Client: The target is a JAB domain-containing protein, possibly just one domain: MPQLREYLTPGEERVGFILRSGEIVEVKNVCEKPEEGFEVSGDDLLKHLPEIVGTWHTHPSGSSNLSMEDMAGFLNWPDWEHFIVGQDGVTRYVVSEGDLLVA

The starting nanobody is: QVQLQESGGGLVQAGGSLRLSCAASGTSFKTIVVGWYRQAPGKERELVAGISDSGRTLYADSVKSRFTISRDNAKNTVYLQMNSLKPEDTAVYYCAAWDVGSYFGRYWGQGTQVTVSS

Here is the predicted structure of the unmutated complex.
């Protein structure tokens, strides 16, 4: 997913979904401190929920490595692929038998 | 932390009705979406209905006009009213909840069996 690199912009984390069609969808980051994390609204999540196959978000001042919070969240979504966009590039994470793997 | 408990499943004749409940418990629980999924034998789990914290709803085409999802925030409970039931609705029904967390936290209930006899 190298096209995700273009979402890495300074300041705030950006977040979105990957749809079954392959479409990349950005949703609003509704986090109180968007420089340090992201949250999605229930309406945006529900709107796309039937079509979501993956997530993406950006680390504008960091690497594409997992944070503790990212790991906990991704393990709750074992059916989805997860992409982190950092200054070092885009890393894809998948869940296999309860473990997160770089793919 | 968050626990989801489904209830209301059972055996019903075609054309009948059931009301499923999904009660959430746990400290500081606040859901942004609750969804009902179902899984029939040999099939993948599918989204049946969902409701957001603002009250927006979504239904699978196969259940539109027959099923109604609703939320009682005072009881921290989401309901699925299932009318005009068909044998094709036979499945284990699971509720799933997404909390306020920025990390796509999702919780599943244990499931409740719905069996619709012809």

Where does it sit?

Consultant: Mainly on the target's helical stretches around Leu46 and Asn76, plus loop residues including Phe38 and Trp77. Numbering runs sequentially along each chain, not by an antibody scheme. All structures and changes in binding here are predictions, not measurements.

Client: What about giving the nanobody tryptophan in place of Val33 and leucine in place of Trp98?

Consultant: That candidate ranks far worse. Both original residues touch target Leu45, and now no reliable pose emerges. Enlarging one while shrinking the other may spoil their hydrophobic fit.

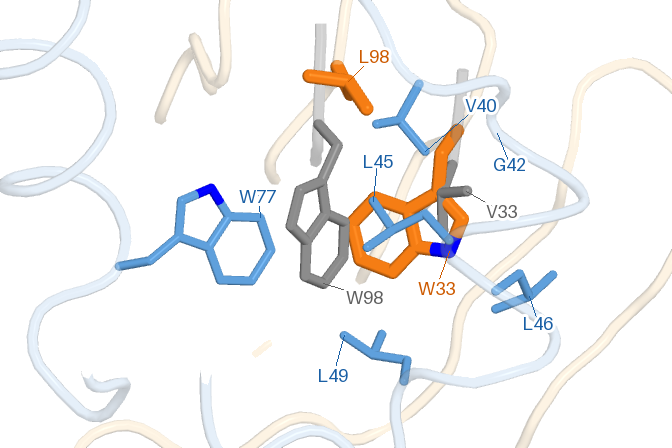
Tryptophan in place of Val33 and leucine in place of Trp98, with old side chains gray, new ones orange and target residues, including Leu45 and Trp77, blue. Dashes in these pictures mark polar contacts in a single prediction; the text goes by what most predictions agree on, which may be fewer bonds.

Client: Tyrosine in place of Gly50, with lysine in place of Tyr103?

Consultant: This is predicted to weaken binding greatly. The pose becomes uncertain. Lysine might seem suited to Tyr103's partner, target Glu69, but CDR2's Gly50 grazes target Leu46, perhaps leaving no room for a ring.

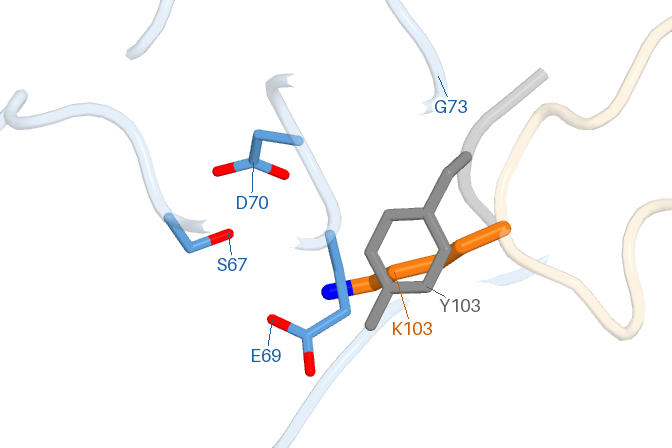
Lysine in place of Tyr103, near target Glu69 and Asp70.

Client: Tyrosine in place of both Ile32 and Phe104?

Consultant: It ranks worse. Position 32, in CDR1, loses target Gly42. Position 104, in CDR3, leaves a largely nonpolar cluster including target Phe38, Val40 and Trp77, where a hydroxyl may be costly to bury.

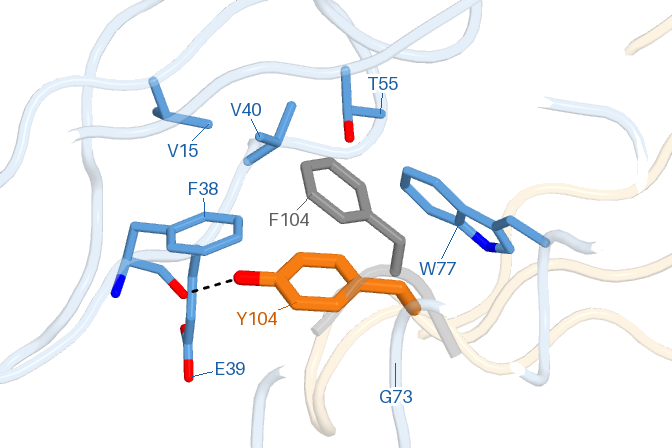
Tyrosine in place of Phe104, with target Phe38, Val40 and Trp77.

Client: Glycine in place of Ser102 and aspartate in place of Tyr103?

Consultant: The ranking hardly moves. Position 102 loses a faint contact with target Phe38, and 103 stops resting against target Glu69, so neither contact seems essential here.

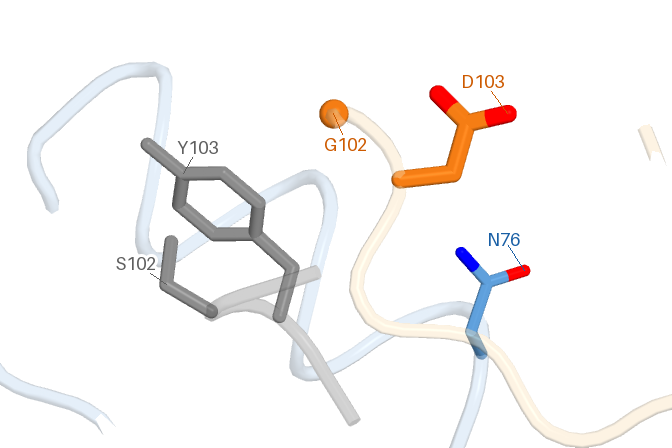
Glycine in place of Ser102 and aspartate in place of Tyr103 near target Asn76, with the old binder overlaid on the new pose.

Client: Aspartate in place of Leu58 and tryptophan in place of Phe104?

Consultant: About level by the score. Asp58 keeps target Leu46 but loses Pro50. Trp104 retains only the backbone hydrogen bond to target Trp77. The contacts don't explain why the lost packing costs so little.

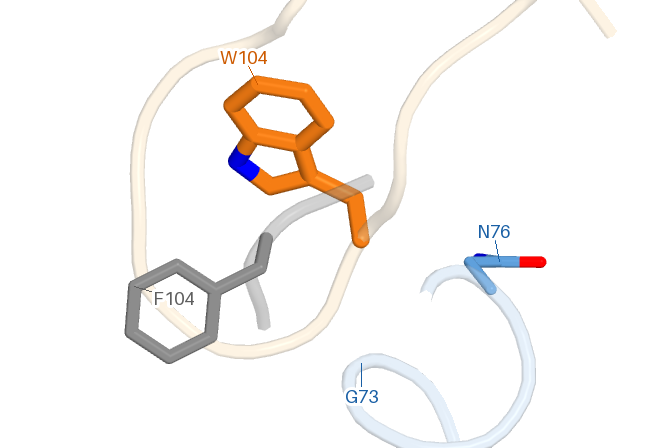
Tryptophan in place of Phe104 near target Gly73 and Asn76, with the old binder overlaid on the new pose.

Client: Proline in place of Gly50 and tryptophan in place of Ser52?

Consultant: Predicted binding diminishes sharply. No dependable pose remains. Little Ser52 fits against target Gly42 and hydrogen-bonds to Asp43; tryptophan may crowd that spot, while proline may distort the backbone.

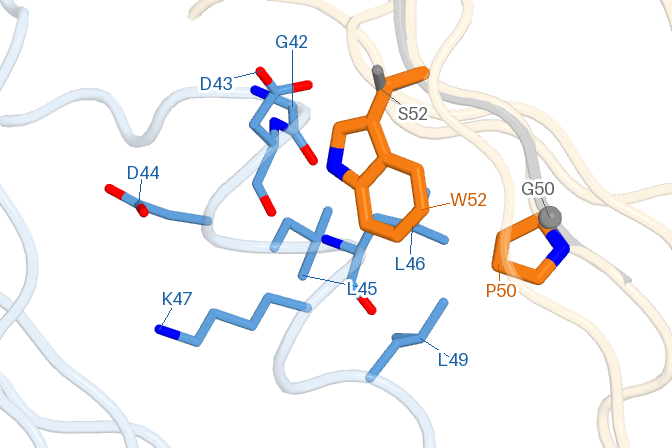
Proline in place of Gly50 and tryptophan in place of Ser52, overlaid on the earlier pose near target Asp43 and Leu46.

Client: And valine in place of Gly50, with asparagine in place of Ser52?

Consultant: Far inferior by the score, with no settled placement. Even modest enlargement may be too much beside target Asp43 and Leu46, though either change could be responsible.

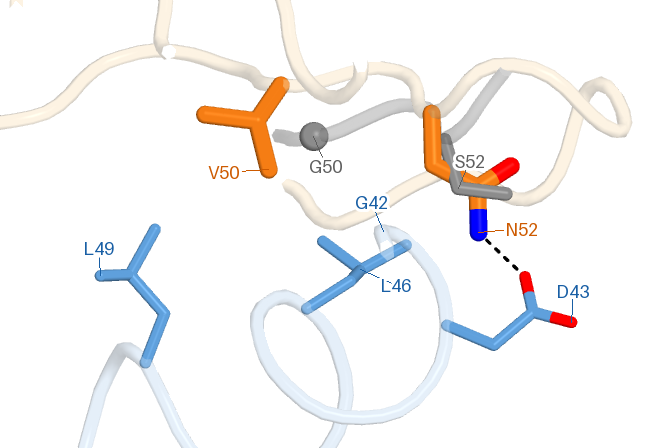
Valine in place of Gly50 and asparagine in place of Ser52, facing target Asp43 and Leu46.

Client: Isoleucine in place of Asp53 and valine in place of Leu58?

Consultant: This ranks much worse and cannot be placed reliably. Removing a negative charge near target Asp43 looks helpful, but isoleucine may disturb the loop, or the shorter valine may miss target Leu46 and Pro50.

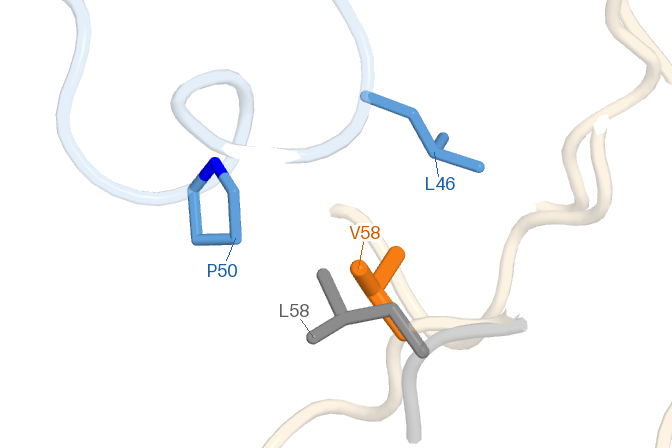
Valine in place of Leu58, beside target Leu46 and Pro50.

Client: Proline in place of Val100 and leucine in place of Arg106?

Consultant: The pair is predicted to weaken binding. Pro100 still only brushes target Glu39, while Leu106 keeps target Trp77 and adds Asn76. However, CDR1 loses contacts with target Gly42, Leu45 and Leu46, which may outweigh the gain.

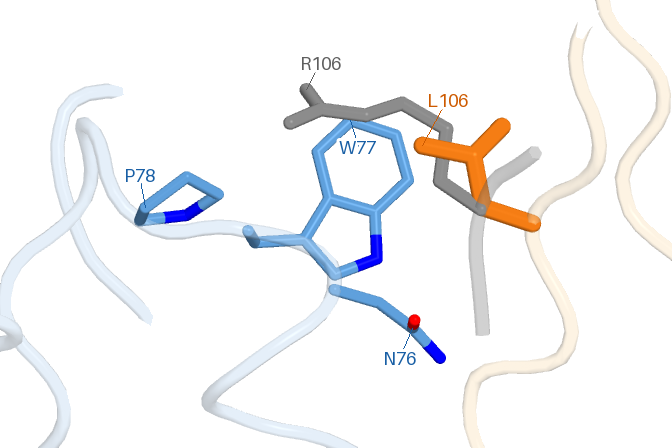
Leucine in place of Arg106, by target Asn76 and Trp77.

Client: Glutamate in place of Ser52 and methionine in place of Tyr103?

Consultant: It ranks far worse. There is no trustworthy pose, but turning target Asp43's hydrogen-bond partner into a longer, like-charged residue is a plausible cause. Methionine's effect near target Glu69 can't be separated out.

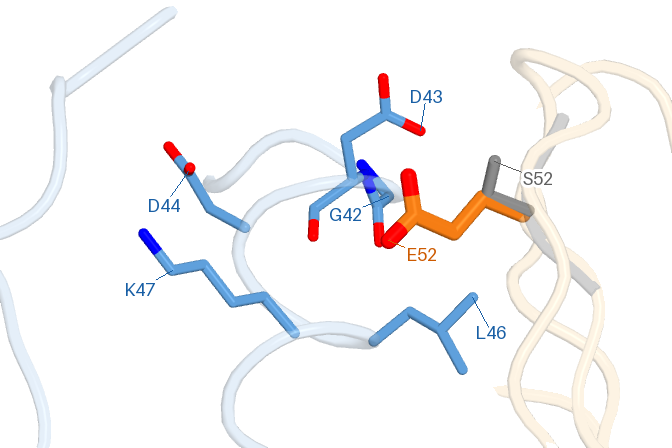
Glutamate in place of Ser52, overlaid on the earlier pose near target Asp43.

Client: Tyrosine in place of both Trp98 and Arg106?

Consultant: Predicted binding is essentially unchanged. Tyr98 keeps target Leu45, Leu49 and Trp77. Tyr106 adds packing, plus hydrogen bonds to target Asn76 and Asp79, yet these bring no evident net benefit.

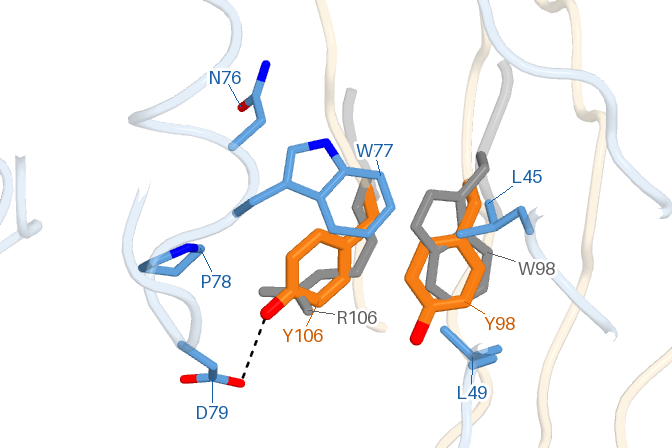
Tyrosine in place of Trp98 and Arg106, with target Leu45, Asn76, Trp77 and Asp79.

Client: Aspartate in place of Ser52 and proline in place of Ser54?

Consultant: That is predicted to diminish binding greatly, and the pose is unresolved. Both serines hydrogen-bond to target Asp43. Neither replacement offers their hydroxyl, and aspartate probably repels it.

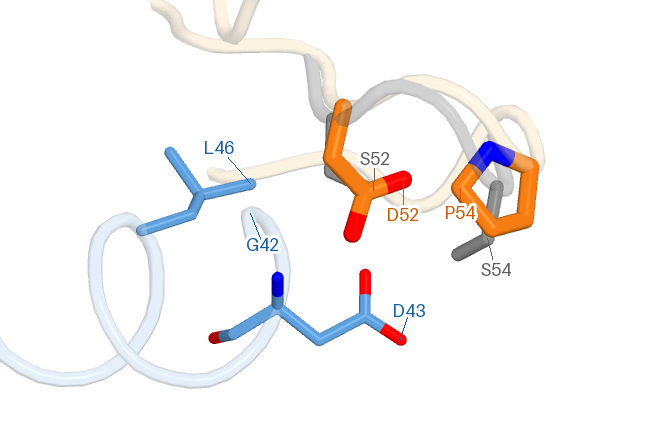
Aspartate in place of Ser52 and proline in place of Ser54, overlaid on the earlier pose near target Asp43.

Client: Leucine in place of Trp98 and histidine in place of Arg106?

Consultant: This ranks better, replacing the starting nanobody as the best design so far. The pose shifts: Leu98 keeps only target Trp77, while His106 adds packing and a backbone hydrogen bond to target Asn76. The backbone of binder Asp99 now bonds to target Trp77. Leu98 also appeared alongside Trp33, so that earlier setback may stem from Trp33, unless His106 compensates here.

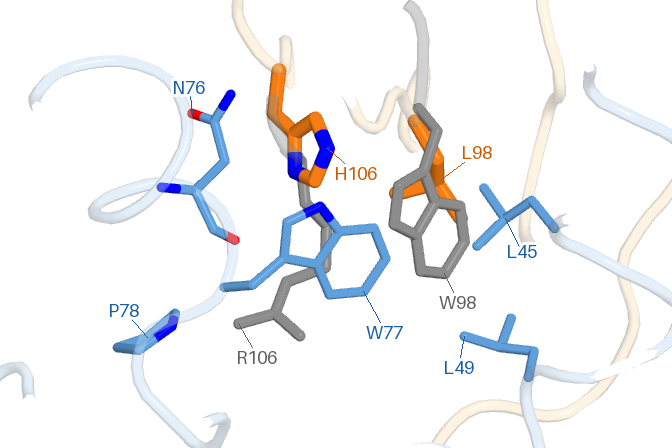
Leucine in place of Trp98 and histidine in place of Arg106, around target Asn76 and Trp77.

Client: From that design, threonine in place of Ile51 and phenylalanine in place of Leu98?

Consultant: Inferior by the score. Position 51 still just skims target Leu46. Phe98 reaches target Leu49, but the pose moves and binder Val100 loses its backbone pairing with target Val40, possibly the greater cost.

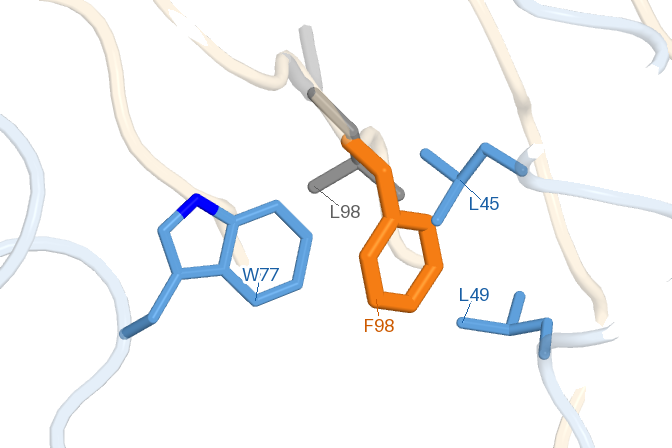
Phenylalanine in place of Leu98, among target Leu45, Leu49 and Trp77.

Client: Tryptophan in place of Ile51 and asparagine in place of Ser52?

Consultant: It ranks far worse, without a credible pose. Ile51 has little contact to lose, so suspicion again falls on Ser52's bond to target Asp43, although tryptophan could disrupt CDR2 itself.

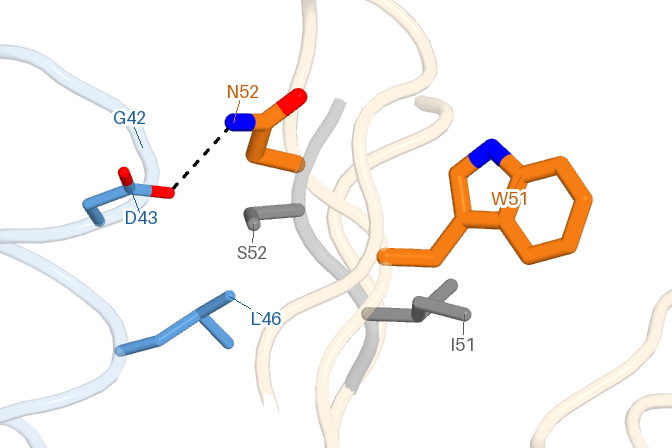
Tryptophan in place of Ile51 and asparagine in place of Ser52, near target Asp43 and Leu46.

Client: Threonine in place of Phe104 and tyrosine in place of Gly105?

Consultant: These are predicted to strengthen binding greatly, and both join the best design so far. In the shifted pose, Phe104 offers only a backbone hydrogen bond to target Asn76; threonine keeps it and adds one through its hydroxyl. Tyr105 lies against target Ala72, where glycine merely grazed Asn76. Either or both may drive the gain.

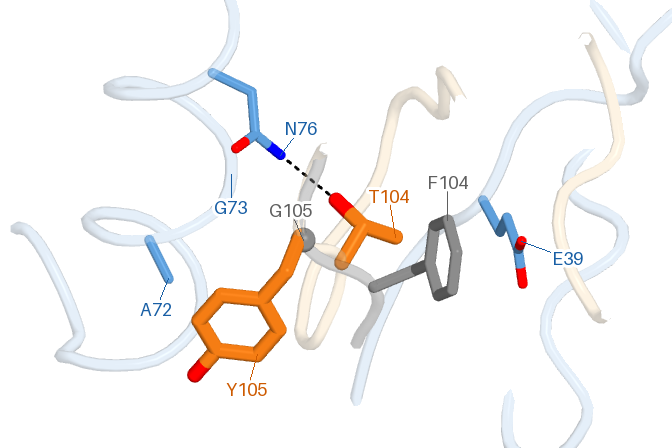
Threonine in place of Phe104 and tyrosine in place of Gly105, beside target Ala72 and Asn76.

Client: Leucine in place of Ser102 and glutamine in place of His106?

Consultant: Much inferior by the score. Leu102 keeps the backbone pairing with target Phe38 but lacks serine's side-chain hydrogen bond to it. Gln106 loses packing and one hydrogen bond with target Asn76. Both losses plausibly loosen CDR3.

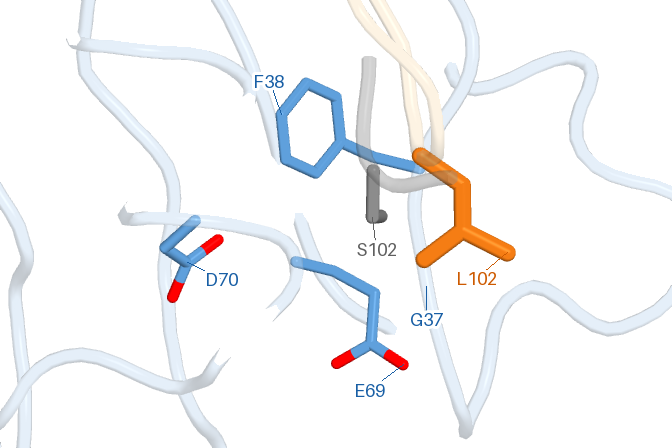
Leucine in place of Ser102, by target Gly37 and Phe38.

Client: Which design is best overall?

Consultant: The one carrying Leu98, Thr104, Tyr105 and His106, which ranks far better than the start and has a confidently predicted interface: QVQLQESGGGLVQAGGSLRLSCAASGTSFKTIVVGWYRQAPGKERELVAGISDSGRTLYADSVKSRFTISRDNAKNTVYLQMNSLKPEDTAVYYCAALDVGSYTYHYWGQGTQVTVSS

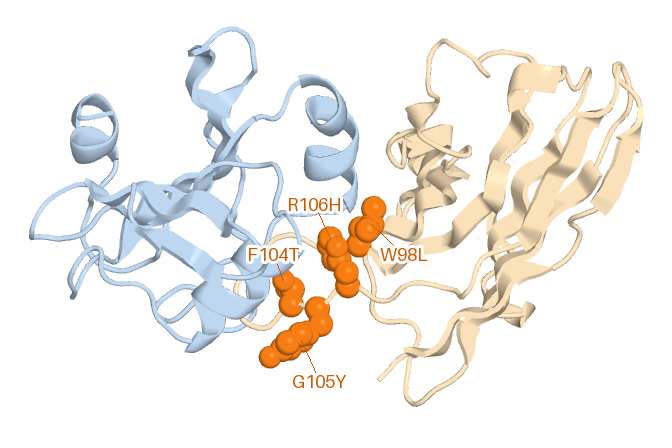
The whole final complex, target pale blue and binder pale orange, with side chains that differ from the start as orange spheres.

Client: So what does this target want?

Consultant: The predictions favor a CDR3 held by hydrogen bonds: Val100 and Ser102 pair with the target backbone at Val40 and Phe38, while polar Thr104 and His106 engage target Asn76. Around these, nonpolar Leu98 and Val100 meet target Trp77, and aromatic Tyr105 covers target Ala72.

They also favor small hydroxyl side chains at binder positions 52 and 54, facing target Asp43, with hydrophobic Val33, Leu47 and Leu58 over the target's Leu46 and Leu49 patch.

Avoid bulk at binder positions 33 and 50, and larger or acidic residues at 52. Every candidate altering those ranks far worse, though changes always come in pairs, so individual blame remains an inference.